# Substitutions in a minibinder against a bacterial ABM domain-containing protein

The target was an ABM domain-containing protein from bacteria.

Target sequence: MILATTKVEDVSHFLDVFSTKGADKRAEHGSKGSTVFRDPNEADRVWVLFDWDEAGWAAFVSDPDVPPILKEAGHVGKPQAAQPAGTYRA

Starting binder sequence: SLSKPEQIRVLRDRLRRYRNFFRRMIQAARQRAAAEAGSPNGAEAAASARRSIRYLRAQLRQFERYYNQQIRAVRRS

Co-folded model of the target and the binder:
Amino acid sequence: MILATTKVEDVSHFLDVFSTKGADKRAEHGSKGSTVFRDPNEADRVWVLFDWDEAGWAAFVSDPDVPPILKEAGHVGKPQAAQPAGTYRA
Amino acid sequence: SLSKPEQIRVLRDRLRRYRNFFRRMIQAARQRAAAEAGSPNGAEAAASARRSIRYLRAQLRQFERYYNQQIRAVRRS
């Protein structure tokens, strides 16, 4: 699982690109799905919980076709990918 | 301008909203795993949900630490 957060210019437009061009590119890199949440404190921020392994995520973030898709989606500034903090047995 | 009590109230309200938000994300992860419980991938879906819940709880603890630090800073100013 990968958790990411970013500000966007318009949430509806972001979701349109995310669910089309974004979805095609994520599927190319093995994404099994995603859930988008609106930030409860910042109206222009979204959070995405990706069903991805680390290898697929690394390939996605290295894909040169991705930055134009993020720009079209209306990202405000650089996306902040939440890094896995760890996996714990307890 | 905001007084110190008003600044603290705003910070506590933001933290409360993030607590509820992370609980909703945890619930979404549980619901997704439950929907796949009878499928061939049910065991992996359950394991993935457990990892996600642990991760989300750790993120919430970091938010709690951050907001508690901000509240202390307001009290000291």

All structures and binding outcomes here are predictions from a modeled interface, not measurements.

## Step 1: R14Q

The starting binder served as the first reference, the best design so far. Its R14, in helix 1, lay against target loop residue N41 and made a backbone hydrogen bond with it. With R14Q, predicted binding suffered, and the substitution was dropped. The variant could not be placed confidently on the target, which suggests that arginine helped to steady this particular interface.

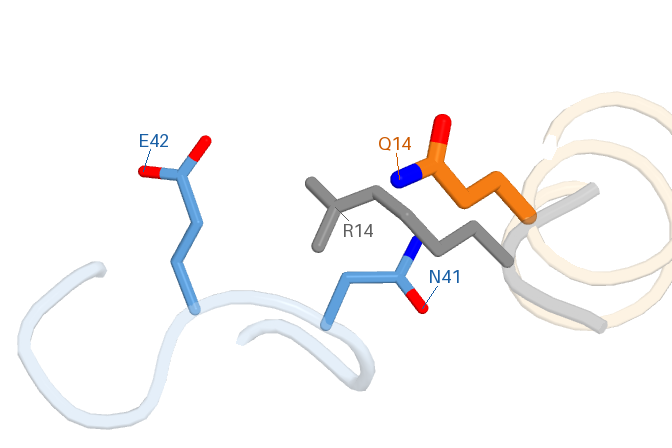
R14Q near target N41 and E42, with the old side chain in gray, the new one in orange and target residues in blue. These views use one predicted model apiece and draw its polar contacts as dashes; some don't hold up in repeat predictions, and the text doesn't count them.

## Step 2: F21L

F21, in binder helix 1, touched target F37, R38, P40 and W47. Following F21L, the complex was predicted to be far more stable, and the variant became the reference. The binder shifted, and leucine kept all of these partners except R38. The smaller, still hydrophobic side chain probably let the helix settle better against the target's aromatic rings.

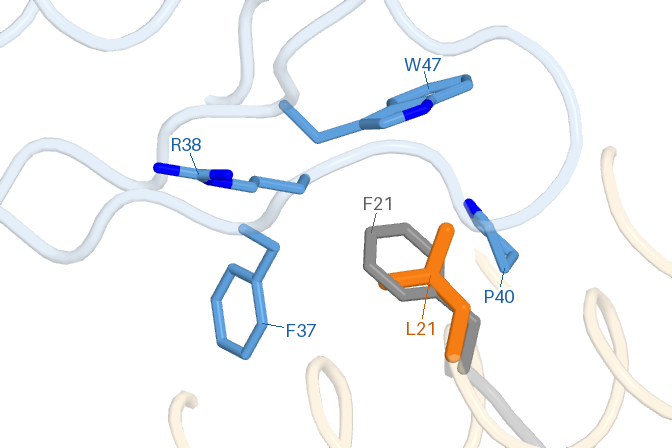
F21L among target F37, R38, P40 and W47.

## Step 3: R14K/F22Y

Two helix 1 residues changed together: R14, which met target N41, and F22, which rested on target W47. Modeling suggested that the binder lost much of its affinity, so the reference stood. No reliable pose emerged. Lysine preserved the charge and tyrosine the ring, but the loss could not be assigned to either substitution alone.

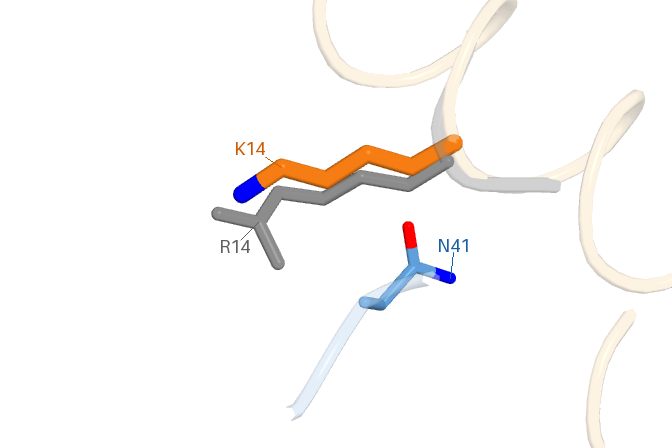
R14K beside target N41, with the variant laid onto the reference pose.

## Step 4: Y55S

Y55, in binder helix 2, leaned on target L3 and A82. For the Y55S variant, binding was expected to decrease sharply relative to the reference, and tyrosine was kept. The variant's position on the target was uncertain. Serine cannot cover nonpolar surface as a ring does, and this version of the binder may have depended on that support.

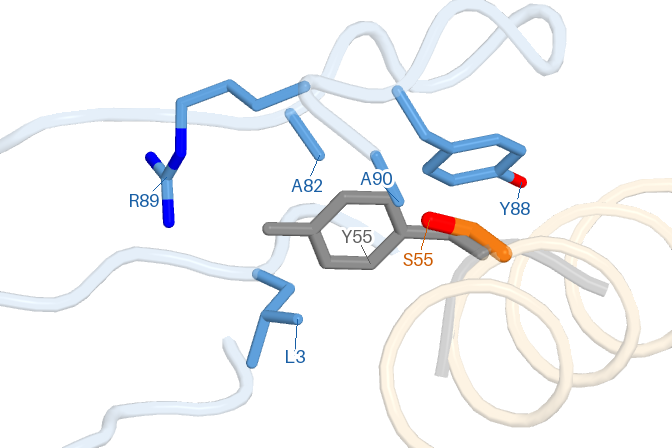
Y55S overlaid on the reference pose, near target L3, A82 and Y88.

## Step 5: R14Q/Y55Q

Glutamine replaced both binder R14, next to target N41, and binder Y55, next to target L3 and A82. With R14Q/Y55Q in place, the modeled binder fell far short of the reference and was set aside. It found no convincing pose. Disturbing both helices at once may have been more than this interface could absorb.

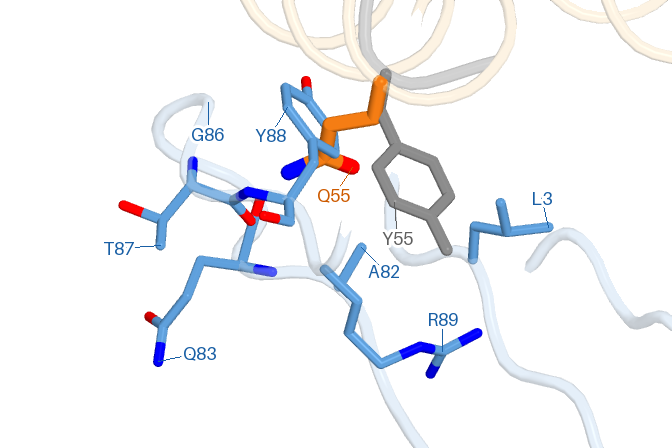
Y55Q overlaid on the reference pose, near target L3, A82, Q83 and Y88.

## Step 6: S52Y

S52, in binder helix 2, only grazed target M1. Predicted binding suffered greatly with S52Y, and serine stayed. There was no dependable pose to inspect, but a bulky ring may not have fitted so close to the target's N-terminus.

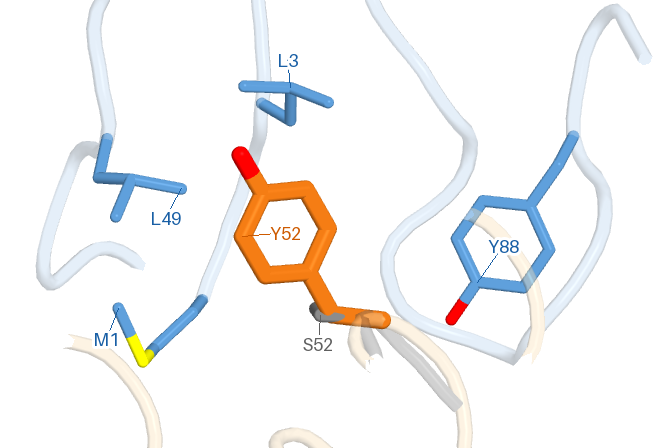
S52Y overlaid on the reference pose, near target M1, L3, L49 and Y88.

## Step 7: E36D

E36, in binder helix 1, sat close to another negative charge, target D51. Following E36D, the computed complex was about equally stable, and the reference was unchanged. Aspartate remained near D51, while binder R32 lost contact with target M1. Shortening the side chain presumably left any repulsion much as it was.

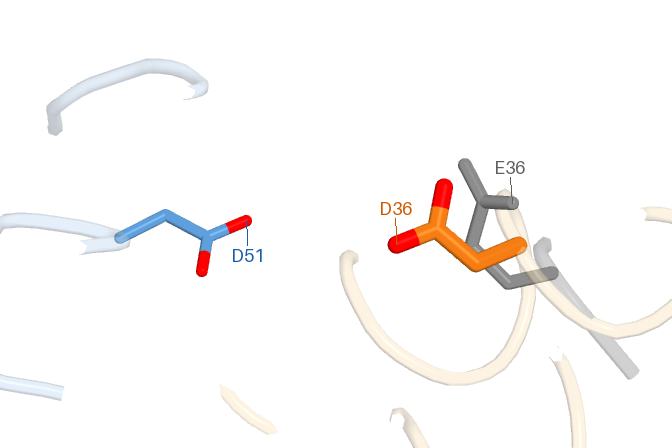
E36D near target D51, with the old binder laid onto the new pose.

## Step 8: R24A/A28V

In binder helix 1, R24 lay against target F37, while A28 only brushed target F37 and L49. Modeling suggested that, upon R24A/A28V, the binder gained affinity, and both substitutions were carried forward. A24 hardly reached F37, but V28 fitted against target T35, F37 and L49, and binder M25 picked up target L3. Valine plausibly filled space over the target's strands, although its effect was not separated from that of removing the arginine.

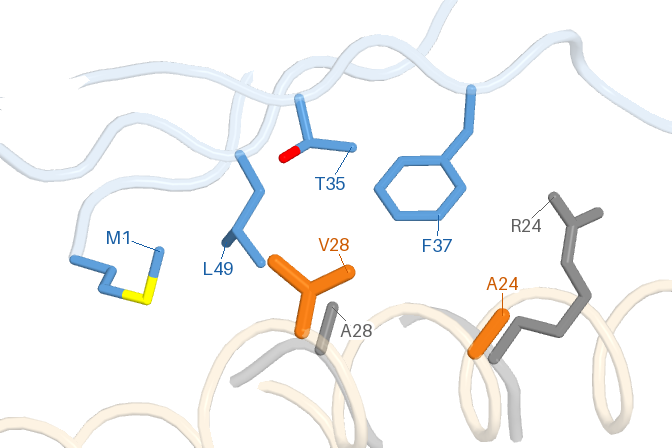
R24A and A28V with target M1, T35, F37 and L49.

## Step 9: R32S

R32, in binder helix 1, touched target M1 and D51 and formed a salt bridge with the latter. For R32S, binding was expected to decrease, so arginine was retained. Serine still hydrogen-bonded to D51, but this apparently did not make up for the long, charged side chain and the surface it had covered.

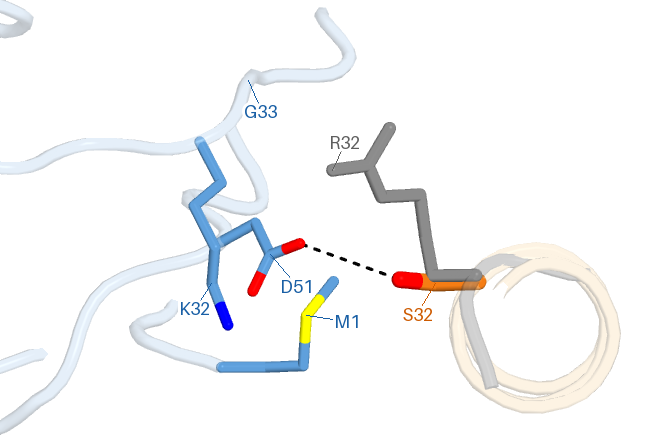
R32S near target M1, K32, G33 and D51.

## Step 10: F22T/E36K

This helix 1 pair replaced F22, which rested on target W47, and E36, which faced the like charge of target D51. With both in place, the binder was predicted to underperform the reference, and neither was kept. K36 formed a salt bridge with D51, but T22 made no lasting contact. Among other adjustments, binder R32 traded its own bridge to D51 for contacts with target L49. The new ion pair may thus have merely replaced an old one while aromatic packing was lost.

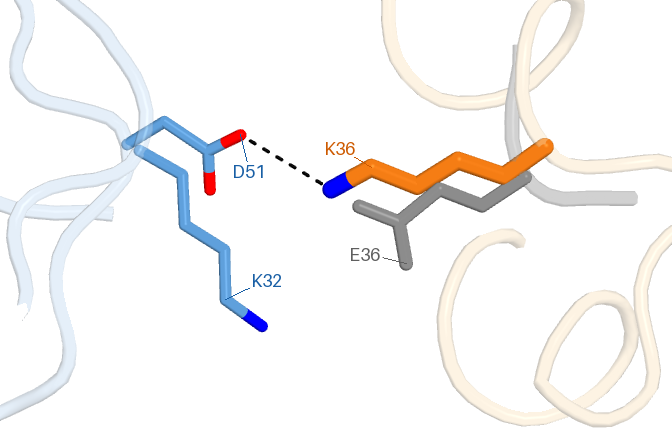
E36K near target K32 and D51.

## Step 11: A24Q/Y55Q

Binder A24 skimmed target F37, and binder Y55 now lay against target Y88. Predicted binding was essentially unaffected by A24Q/Y55Q, and the reference stood. Q24 also only skimmed F37, Q55 had no steady partner, and binder L56 lost target L3. In contrast to steps 4 and 5, losing the tyrosine was tolerated, perhaps because helix 1 had held more firmly since step 8.

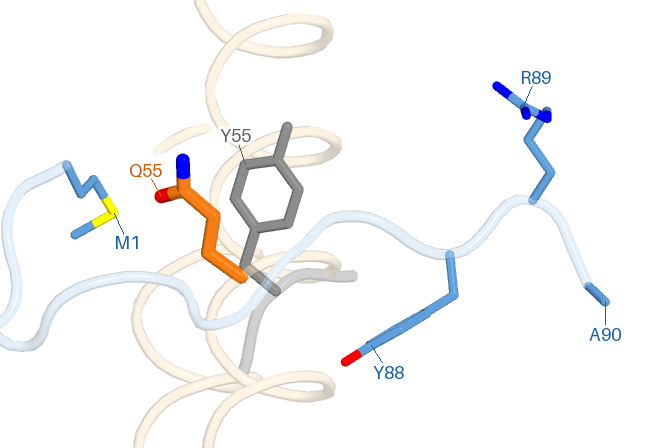
Y55Q near target M1, Y88, R89 and A90.

## Step 12: Y55F/F63I

Two aromatic residues of binder helix 2 were replaced: Y55, on target Y88, and F63, on target W47. Following Y55F/F63I, the modeled complex was less stable, and the pair was dropped. F55 moved onto target A82, Q83 and P84, I63 had no persistent contact, and binder R32, S52 and L56 rearranged their interactions. Lost packing on W47 is a plausible cause, though F63I was not tested alone.

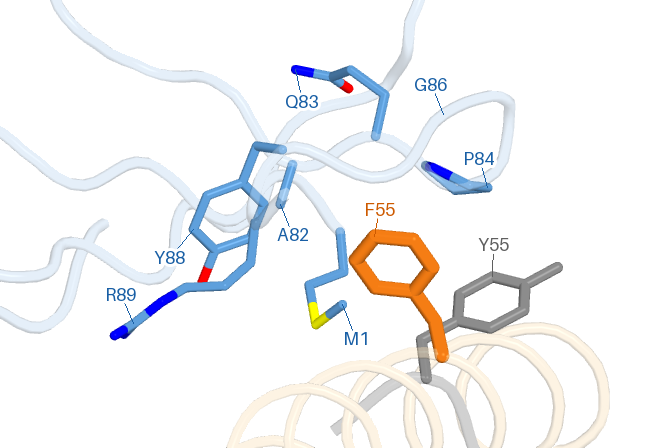
Y55F near target A82, Q83, P84 and Y88.

## Step 13: Y18K

Y18, in binder helix 1, hydrogen-bonded to target D39 and lay along the loop formed by D39, P40 and N41. Modeling suggested a large loss of affinity upon Y18K, and tyrosine was retained. No trustworthy pose was obtained. Although lysine's charge complements aspartate, the loop probably needed the flat ring and well-placed hydroxyl of tyrosine.

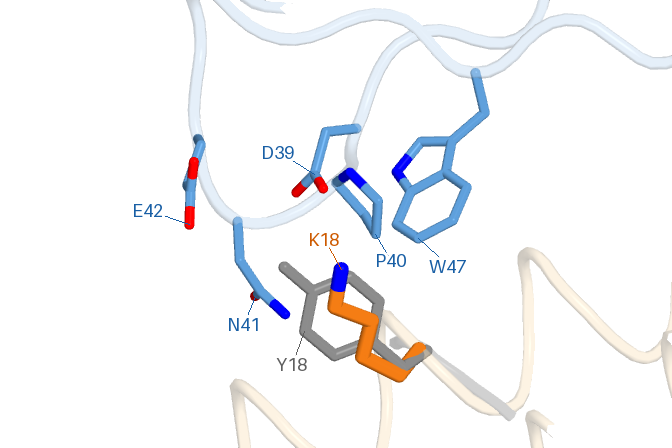
Y18K overlaid on the reference pose, near target D39, P40, N41, E42 and W47.

## Step 14: A29V

A29, in binder helix 1, made only glancing contact with target M1. For A29V, binding was expected to increase, and the variant became the reference. Valine itself touched target M1 and L49 only lightly. Binder R32 exchanged its salt bridge for a hydrogen bond to the target L49 backbone, and binder Y55 and L56 settled on M1. Binder S52 lost its hydrogen bond to M1, and L56 left target L3. Similar shifts accompanied the poorer result of step 12, so the contacts do not clearly explain the gain.

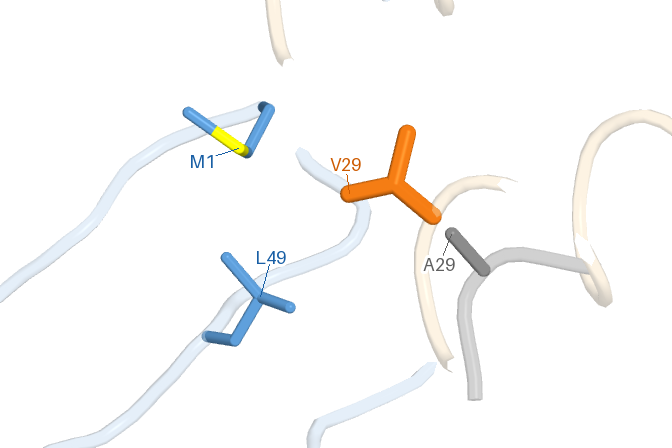
A29V beside target M1 and L49.

## Step 15: S48Y/Q59Y

In binder helix 2, S48 just reached target R89, and Q59 had no consistent partner. With S48Y/Q59Y in place, the modeled binder roughly matched the reference, which was kept. Y48 lay on target M1 and hydrogen-bonded to the backbone of target M1 and W52. Y59 met target L3, W47 and A82, and binder M25 reached target L49. The added contacts brought no evident benefit, possibly because ordering and desolvating large side chains has a cost.

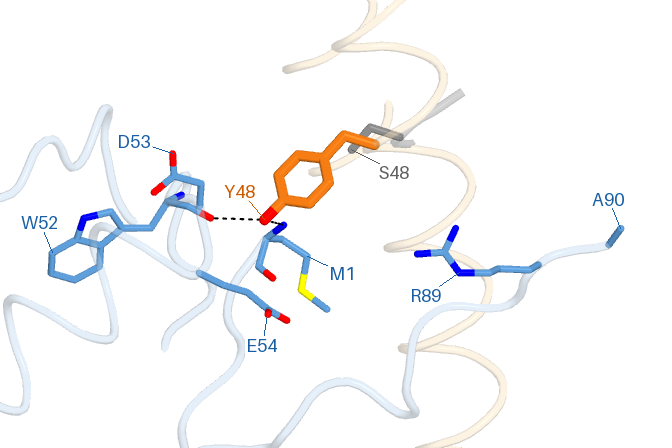
S48Y near target M1, W52 and R89.

## Step 16: L56F

L56, in binder helix 2, rested on target M1. Predicted binding suffered with L56F, and leucine stayed. The ring reached target L3 and L49, and binder M25 and V29 gained packing. However, binder S52 lost M1, and binder R32 gave up its hydrogen bonds to target T35 and L49 as it regained the salt bridge. The larger residue may have displaced its neighbors from a better arrangement.

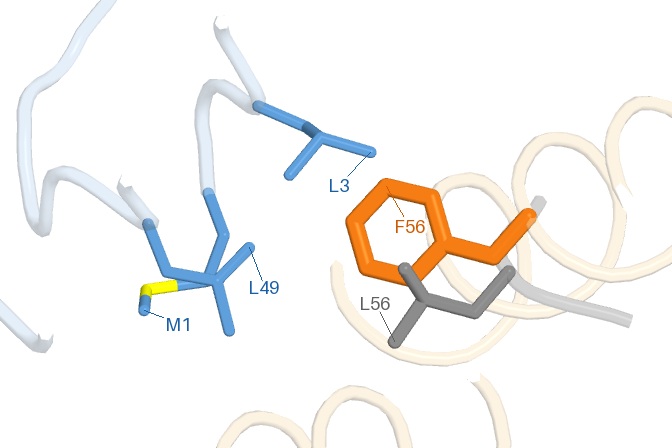
L56F among target M1, L3 and L49.

## Step 17: R51D

R51, in binder helix 2, made marginal contact with target R89. Following R51D, the complex was predicted to be about as stable as before, and the substitution was not adopted. Aspartate found no steady partner despite the target's nearby arginine, suggesting that the position was too peripheral for its charge to matter.

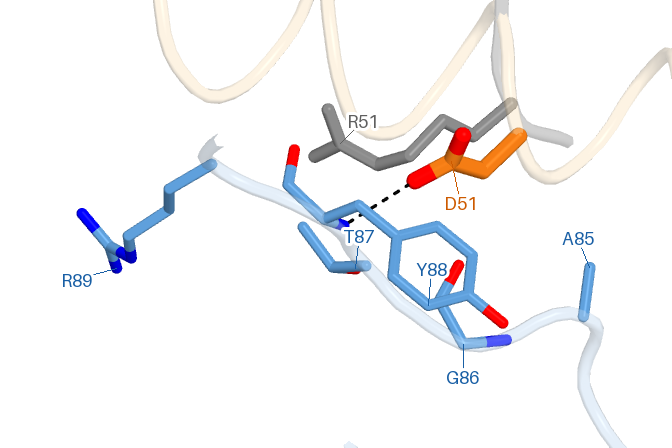
Binder substitution R51D near target residues A85 to R89.

## Step 18: R14Q

R14Q was applied to the current reference, in which binder R14 still touched target N41 and shared a backbone hydrogen bond with it. Modeling suggested that the binder retained its affinity, and the reference stood. Glutamine preserved both interactions. The substitution that had been costly in step 1 was probably tolerated because the rest of the interface now held the helix in place.

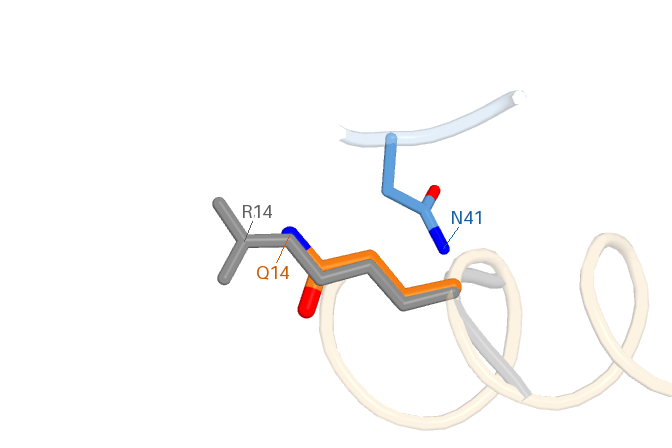
R14Q beside target N41.

## Step 19: Q59Y

Q59, in binder helix 2 and without a regular target contact, was now changed on its own. For Q59Y, binding was expected to stay level with the reference, and the substitution was not kept. Tyrosine lay against target L3 and W47, and binder F22 also reached L3. As in step 15, more contact did not mean better predicted binding.

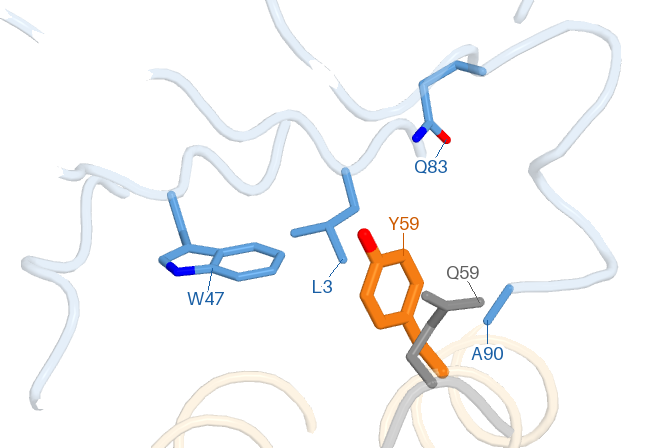
Q59Y near target L3, W47, Q83 and A90.

## The best design and what the target favors

The best design was the reference from step 14, carrying F21L/R24A/A28V/A29V. It was predicted to bind far better than the start, and its interface was modeled with confidence.

Final binder sequence: SLSKPEQIRVLRDRLRRYRNLFRAMIQVVRQRAAAEAGSPNGAEAAASARRSIRYLRAQLRQFERYYNQQIRAVRRS

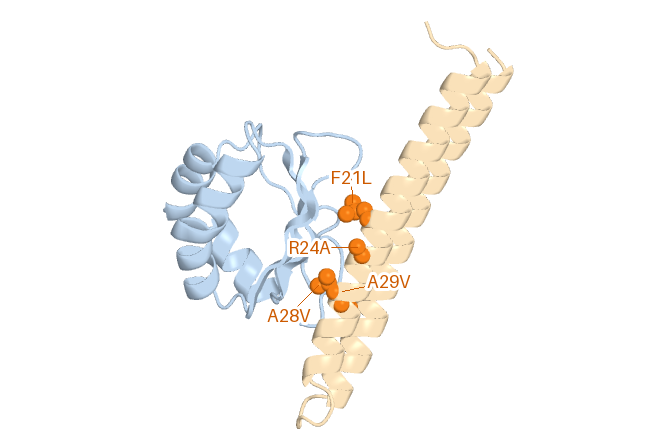
The final complex, with the target in pale blue, the binder in pale orange and side chains that differ from the start as orange spheres.

The predictions favored a hydrophobic binder face over the target's strand residues L3, F37, W47 and L49. Binder L21, M25 and V28 formed its center, while F22 and F63 both met target W47. Size mattered: leucine did far better than phenylalanine at 21, and valine did better than alanine at 29 and, together with R24A, at 28. On helix 2, binder S52, Y55 and L56 gathered around target M1.

Polar contacts flanked this face. At one end, binder R14, R17 and Y18 held the target loop from D39 to N41, with tyrosine strongly preferred over lysine at 18. At the other, the long side chain of binder R32 reached target T35, L49 and D51. Binder R14 and Y55 seemed to matter most when the rest of the interface was predicted to be weaker.

The predictions argued against bulky rings at binder positions 52 and 56, against serine at 32 and, on the evidence of paired substitutions only, against removing the rings at 22 and 63. Adding tyrosines at 48 and 59 or reversing the charge at 51 made little difference. Overall, they favored well-fitted, medium-sized nonpolar side chains in the middle of helix 1, flanked by a tyrosine at 18 and an arginine at 32.